Researcher: A tryptophan on a beta strand marks this site on the single-stranded DNA-binding protein from Bacteroidales.

The target reads: MFTEQLIGYVGADARANKSGKGFYFHVSSKFKGAGDTEDKTLWVTCFVNFETRIMEYIKKGTQVYVTGDLFIDVFKKEDGSCMPSVSMNVNRVELLGKSEKKEETNA

The starting antibody Fv reads: VH: EVQLVQSGAEVKKPGSSVKVSCKASGYTFTFGFMHWVRQAPGQGLEWIGEIDPVAGGTKYNQKFKDRATLTVDKSTSTAYMELSSLRSEDTAVYYCARTLNIDGELVGLVWGQGTLVTVSS VL: DIQMTQSPSSVSASVGDRVTITCKASQSIDDWLAWYQQKPGKSPKLLIYKAGNLASGVPSRFSDSGSGTDFTLTISSLQPEDFATYFCQQDLSSPYTFGGGTKVEIK

Modeller: Every structure and binding effect here is computed, not measured. H: and L: mark the antibody's heavy and light chains, each numbered sequentially, and unprefixed residues belong to the target. Each variant is built on and compared with the best design so far, the reference.

Researcher: Is H:p.Gly32Ile/H:p.Val54Ser predicted to strengthen or weaken binding?

Modeller: Predicted to weaken it greatly. In the reference, H:Gly32 in CDR-H1 grazes that tryptophan, Trp43, and H:Val54 in CDR-H2 rests against His26. The variant has no reliable pose. Isoleucine may crowd the loop, or serine may sacrifice nonpolar contact.

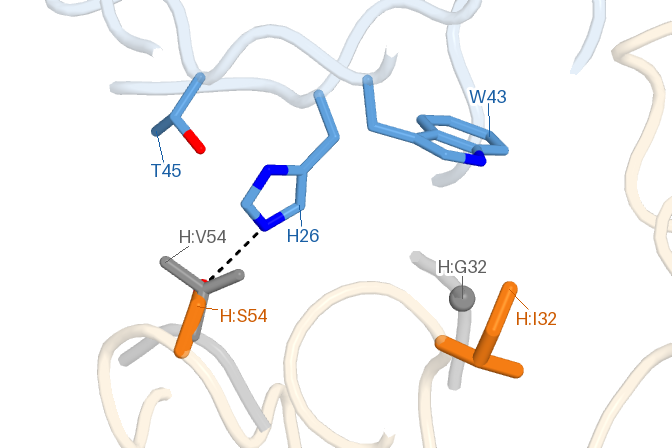
H:p.Gly32Ile/H:p.Val54Ser, with old side chains gray, new ones orange, and target His26, Trp43 and Thr45 blue. Dashes in these pictures mark polar contacts in a single prediction; the description keeps to bonds found in a majority of the models.

Researcher: I only have budget for variants predicted to improve binding. Does H:p.Asp103Tyr qualify?

Modeller: It doesn't; predicted binding falls sharply. H:Asp103 in CDR-H3 forms a salt bridge with Lys30, and the tyrosine variant cannot be placed confidently. Losing the charge, adding a bulky ring, or both could be responsible.

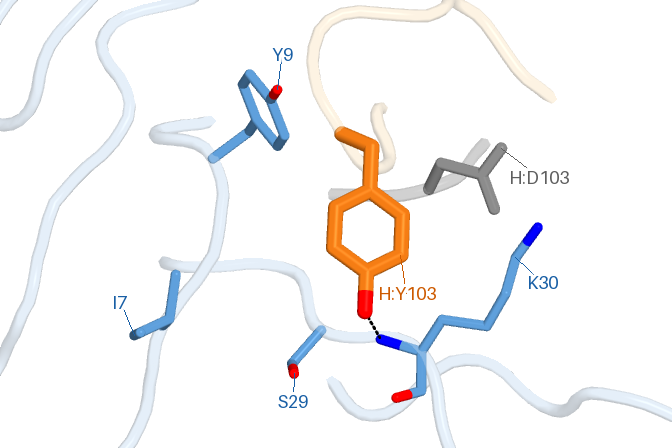
H:p.Asp103Tyr with target Ile7, Tyr9, Ser29 and Lys30.

Researcher: Explain whether H:p.Phe33Tyr/H:p.Val54Phe gains or loses affinity.

Modeller: It gains predicted affinity and becomes the reference. In CDR-H1, H:Tyr33 keeps phenylalanine's contacts with Ala12, His26 and Trp43, exchanging Arg15 for Gly11. H:Phe54 retains His26 and also reaches Thr45. The larger side chains may cover the strands better, though neither can be credited alone.

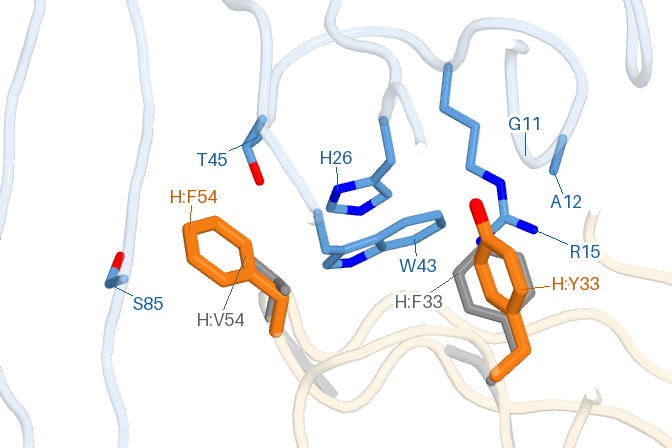
H:p.Phe33Tyr/H:p.Val54Phe with target Gly11, Ala12, Arg15, His26, Trp43 and Thr45.

Researcher: Should H:p.Phe31Pro/L:p.Asp30Tyr strengthen or weaken binding?

Modeller: It is predicted to strengthen it, and both replacements carry forward. H:Phe31 lies against Thr41 and Trp43, whereas proline meets His26 and Trp43 in a shifted pose. In CDR-L1, L:Asp30 skims Lys98, while tyrosine finds no lasting partner.

H:Phe29 picks up Pro84, and H:Tyr33 trades Gly11 for Arg15. H:Thr30 now leans on Trp43, giving up its backbone hydrogen bond there and its Met83 contact. Proline's restricted backbone may shape CDR-H1 favorably, but the light-chain replacement could also contribute.

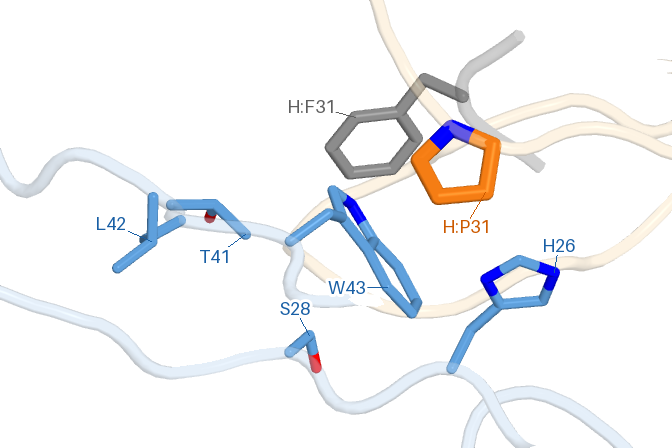
H:p.Phe31Pro with target His26, Thr41 and Trp43.

Researcher: Does H:p.Pro31Phe/H:p.Tyr33Phe qualify for my budget?

Modeller: It doesn't; modelled binding drops steeply. H:Phe31 keeps Trp43 but loses proline's His26 contact, while H:Phe33 adds Trp43 to tyrosine's Ala12, Arg15 and His26. The pose shifts, and H:Thr28 takes over Pro84 from H:Phe29. I suspect the loop sits less well, despite the aromatic contacts.

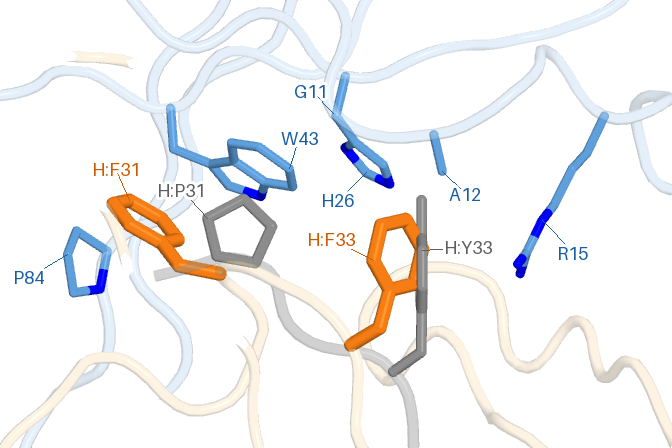
H:p.Pro31Phe/H:p.Tyr33Phe with target Ala12, Arg15, His26, Trp43 and Pro84.

Researcher: Does H:p.Tyr27Phe/H:p.Gly104Gln gain or lose affinity against the reference?

Modeller: It loses much of its predicted affinity, and no dependable pose emerges. H:Tyr27 in CDR-H1 has no stable target contact, but H:Gly104 in CDR-H3 makes a backbone hydrogen bond to Ser28. Glutamine may not fit so close an approach, although its effect isn't isolated.

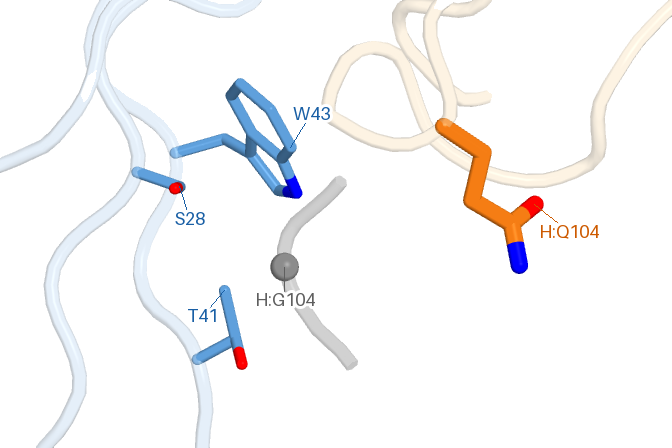
H:p.Gly104Gln laid onto the reference pose, with target Ser28, Thr41 and Trp43.

Researcher: Is H:p.Gly56Asp expected to strengthen or weaken binding?

Modeller: Neither; predicted binding stays about the same, so the reference stands. H:Gly56 in CDR-H2 only brushes Lys18, and aspartate forms a salt bridge with it, while H:Ser75 loses its packing against Glu78. The cost of stripping water from the charges may cancel their attraction.

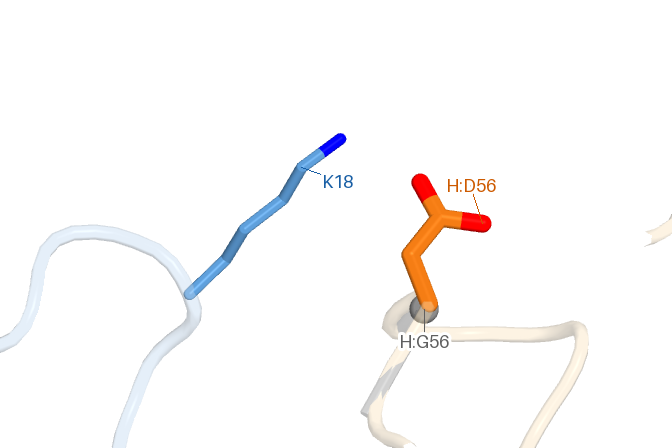
H:p.Gly56Asp with target Lys18.

Researcher: Would H:p.Pro31Tyr/H:p.Asp103Gly earn a place in my budget?

Modeller: It wouldn't; computed binding goes far down. H:Pro31 sits against His26 and Trp43, while H:Asp103 only just reaches Lys30 in this reference. The variant's placement is uncertain. Removing proline and introducing glycine could loosen both loops.

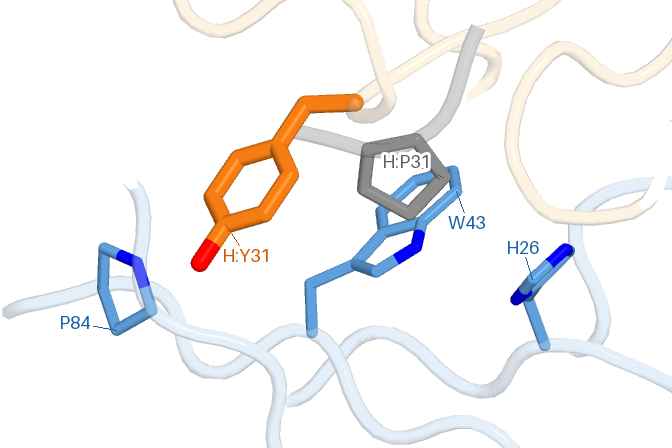
H:p.Pro31Tyr with target His26, Trp43 and Pro84.

Researcher: Explain whether H:p.Thr30Asp gains or loses affinity.

Modeller: It gains predicted affinity and is the new reference. Aspartate lies against Trp43, as threonine does. Elsewhere, H:Phe54 picks up His26 as H:Tyr33 releases it, and H:Glu50 loses packing against Arg15 while still pairing with its charge. The gain belongs to this single CDR-H1 replacement, but the contacts don't clearly explain it.

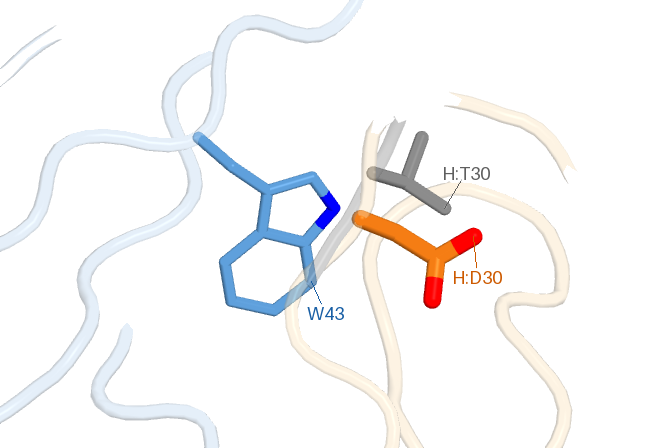
H:p.Thr30Asp with target Trp43.

Researcher: Does H:p.Pro31Phe/L:p.Tyr30Asp strengthen or weaken binding?

Modeller: It is predicted to weaken it substantially. H:Phe31 touches His26 and Trp43 just as proline does, and neither light-chain residue holds a target contact, so the contacts offer no explanation. Restoring these starting residues may affect loop shape or longer-range electrostatics.

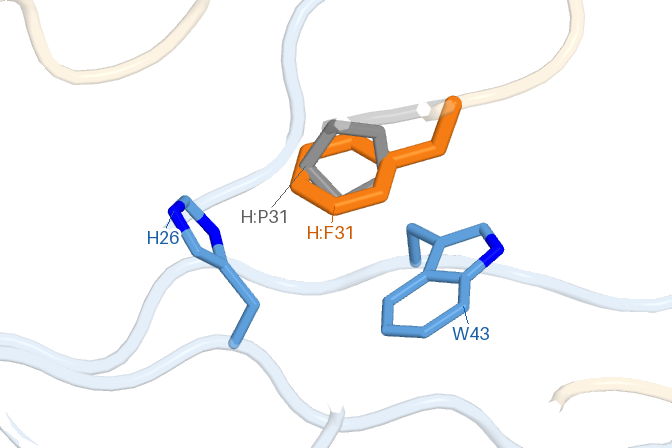
H:p.Pro31Phe with target His26 and Trp43.

Researcher: Does H:p.Asp52Lys qualify as an improvement?

Modeller: It doesn't; expected binding falls a long way. H:Asp52 in CDR-H2 hydrogen-bonds to Tyr24 and His26 and nestles against the Tyr24 ring. Lysine yields no trustworthy pose. Longer, positive and unable to accept hydrogen bonds at its charged tip, it probably cannot serve those partners.

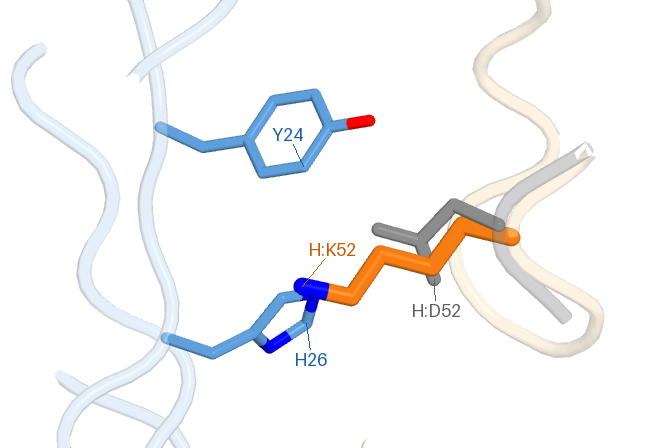
H:p.Asp52Lys laid onto the reference pose, with target Tyr24 and His26.

Researcher: Is affinity gained or lost with H:p.Glu50Ser/L:p.Tyr30Glu?

Modeller: Predicted affinity is lost, by a wide margin, and the binding arrangement is unresolved. Serine removes the CDR-H2 charge that pairs H:Glu50 with Arg15, whereas L:Tyr30 has no regular partner to lose. The missing salt bridge is a plausible cause, but the new light-chain charge could matter too.

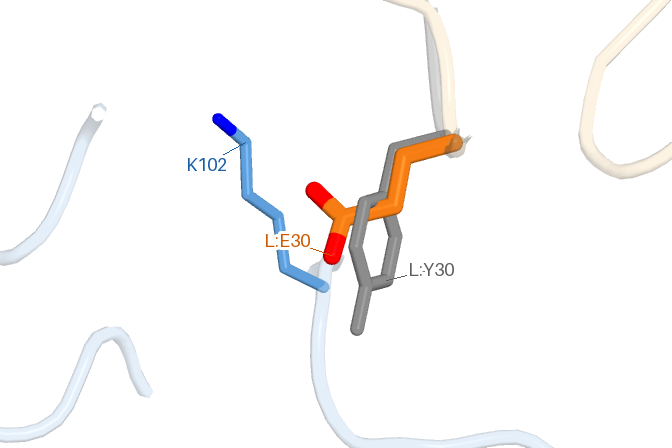
L:p.Tyr30Glu laid onto the reference pose, with target Lys102.

Researcher: Is H:p.Leu106Lys/L:p.Asp91Tyr predicted to strengthen or weaken binding?

Modeller: Predicted to weaken it severely. H:Leu106 in CDR-H3 covers Gly11 and Trp43, and both it and L:Asp91 in CDR-L3 make backbone hydrogen bonds to Lys60. The variant adopts a different pose, with both new residues against Arg53 and L:Tyr91 making a backbone hydrogen bond there. The original arrangement may not accommodate the altered charge and bulk.

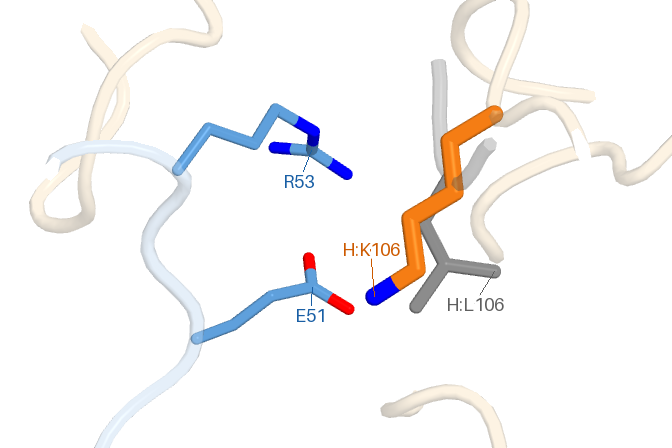
H:p.Leu106Lys with target Glu51 and Arg53, the reference laid onto the variant's pose.

Researcher: Does L:p.Tyr30Phe meet my budget rule?

Modeller: It doesn't; predicted binding is flat, and tyrosine stays. Phenylalanine touches Glu100, where tyrosine has no persistent contact. The hydroxyl therefore seems dispensable, and the added contact brings no evident benefit.

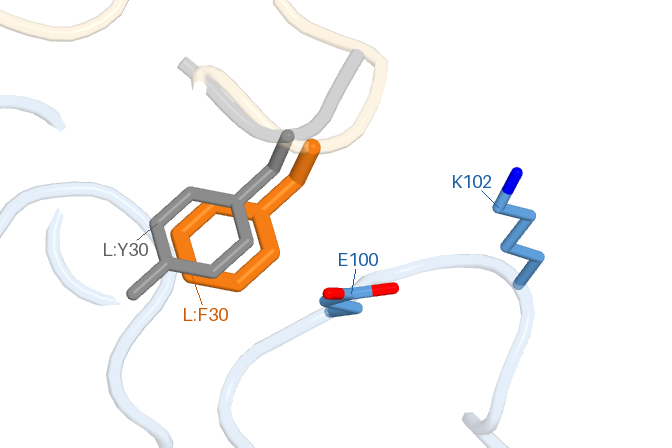
L:p.Tyr30Phe with target Glu100 and Lys102.

Researcher: Explain whether H:p.Tyr33Trp/H:p.Gly104Tyr gains or loses affinity.

Modeller: It loses heavily in modelled affinity. H:Tyr33 fits against Ala12 and Arg15, and H:Gly104 has its backbone hydrogen bond to Ser28. Both replacements add bulk, so crowding is plausible, but without a credible pose I can't locate it.

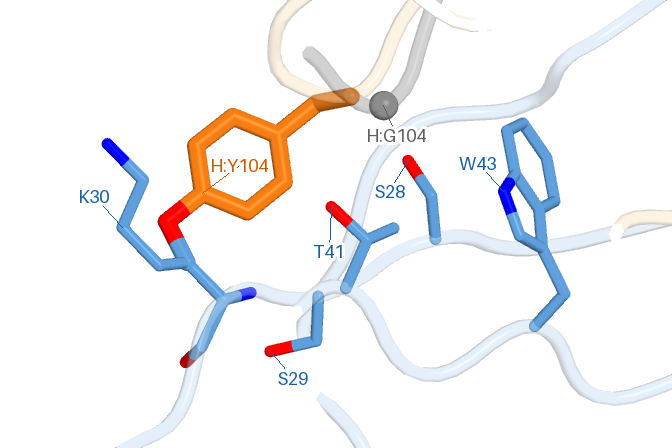
H:p.Gly104Tyr with target Ser28, Lys30, Thr41 and Trp43.

Researcher: Would H:p.Pro31Gln/L:p.Tyr96Glu strengthen or weaken binding?

Modeller: The prediction is much weaker binding. H:Gln31 keeps Trp43 but loses His26, while L:Glu96 in CDR-L3 grazes Lys60 as tyrosine does. The pose shifts: H:Asp30 gains Met83 and a backbone hydrogen bond to Trp43, but H:Phe29 leaves Pro84 and H:Asn101 loses packing against Trp43. Proline may help seat CDR-H1, though it again changes alongside another residue.

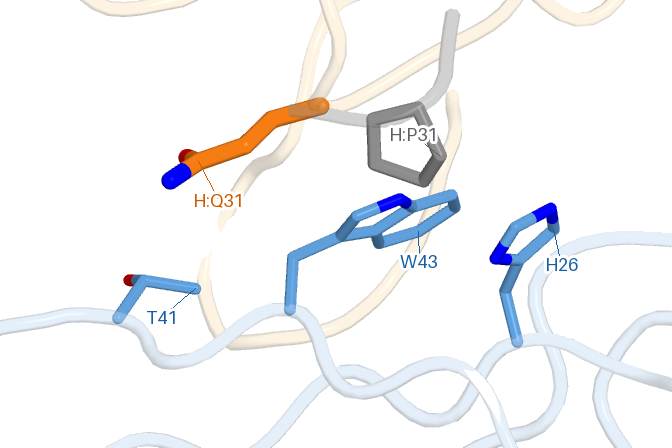
H:p.Pro31Gln with target His26, Thr41 and Trp43.

Researcher: Is H:p.Asn101Asp worth my budget?

Modeller: It isn't; computed binding is essentially level, so asparagine remains. Either residue at this CDR-H3 position hydrogen-bonds to Trp43 and rests against it. Their similar shape and shared ability to accept a hydrogen bond seem to matter more than charge.

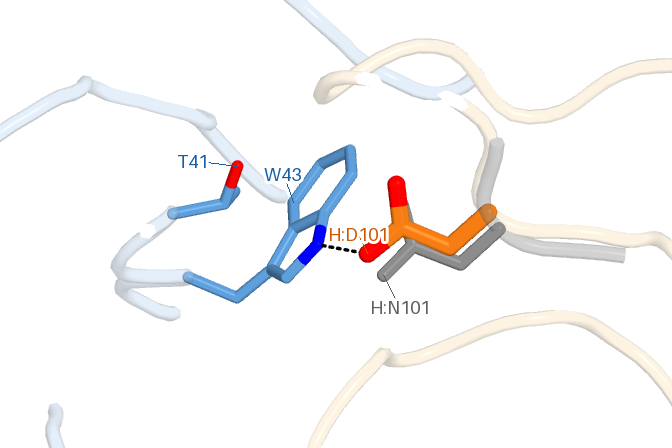
H:p.Asn101Asp with target Thr41 and Trp43.

Researcher: Does L:p.Asp31Asn/L:p.Ser93Thr gain or lose affinity?

Modeller: Neither; predicted affinity is roughly conserved, and the reference is unchanged. Neither L:Asp31 nor its replacement in CDR-L1 engages the target consistently. In CDR-L3, L:Thr93 turns serine's glancing contact with Asp13 into a hydrogen bond, which may merely replace one with water.

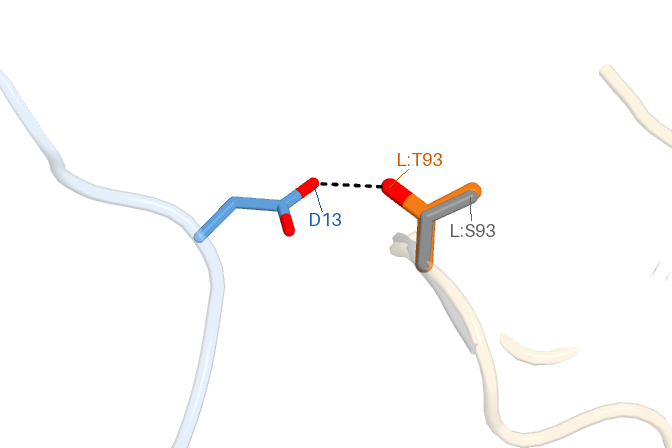
L:p.Ser93Thr with target Asp13.

Researcher: Which design comes out best overall?

Modeller: The one carrying H:p.Thr30Asp/H:p.Phe31Pro/H:p.Phe33Tyr/H:p.Val54Phe/L:p.Asp30Tyr. Its predicted binding is far better than the starting design's, with moderate confidence in the modelled interface.

It reads: VH: EVQLVQSGAEVKKPGSSVKVSCKASGYTFDPGYMHWVRQAPGQGLEWIGEIDPFAGGTKYNQKFKDRATLTVDKSTSTAYMELSSLRSEDTAVYYCARTLNIDGELVGLVWGQGTLVTVSS VL: DIQMTQSPSSVSASVGDRVTITCKASQSIYDWLAWYQQKPGKSPKLLIYKAGNLASGVPSRFSDSGSGTDFTLTISSLQPEDFATYFCQQDLSSPYTFGGGTKVEIK

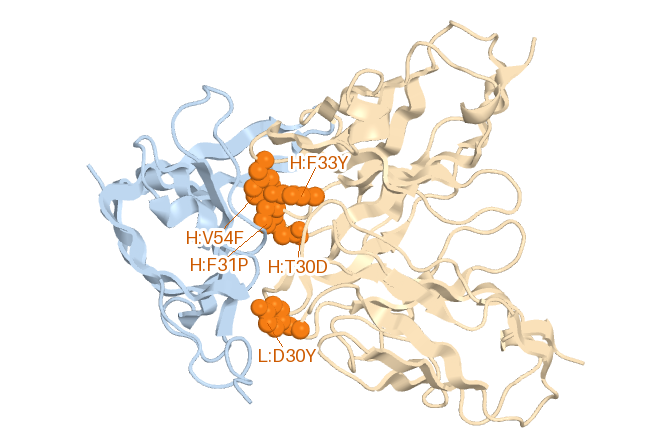
The whole final complex, with the target pale blue, the binder pale orange and side chains that differ from the start as orange spheres.

Researcher: What does this target want from a binder?

Modeller: The predictions favor heavy-chain loops fitted closely around Trp43 and His26. Aspartate at H:30 and proline at H:31 meet the tryptophan, along with asparagine or aspartate at H:101 and nonpolar H:Leu106. Aromatic H:Tyr33 covers Ala12 and Arg15, and H:Phe54 covers His26. Of the retained replacements, only H:Asp30 shows a gain on its own; the support for proline and the aromatics comes from pairs.

Around that core, they favor acidic side chains: H:Asp52 for Tyr24 and His26, H:Asp103 for Lys30 and, less directly supported, H:Glu50 for Arg15. H:Gly104 makes a backbone hydrogen bond to Ser28, as H:Leu106 and L:Asp91 do to Lys60. Tyrosine and phenylalanine serve about equally at L:30. Framework residues H:Lys74 to H:Ser77 also meet Phe75, Lys77 and Glu78, though no variant probes them.

The predictions argue against lysine at H:52 and tyrosine at H:103. With the caution due to paired replacements, they also argue against removing H:Pro31, enlarging H:Gly32 or H:Gly104, or putting lysine at H:106. Extra contacts with Lys18, Asp13 or Glu100 bring no clear predicted gain, so the fit around Trp43 and His26 comes first.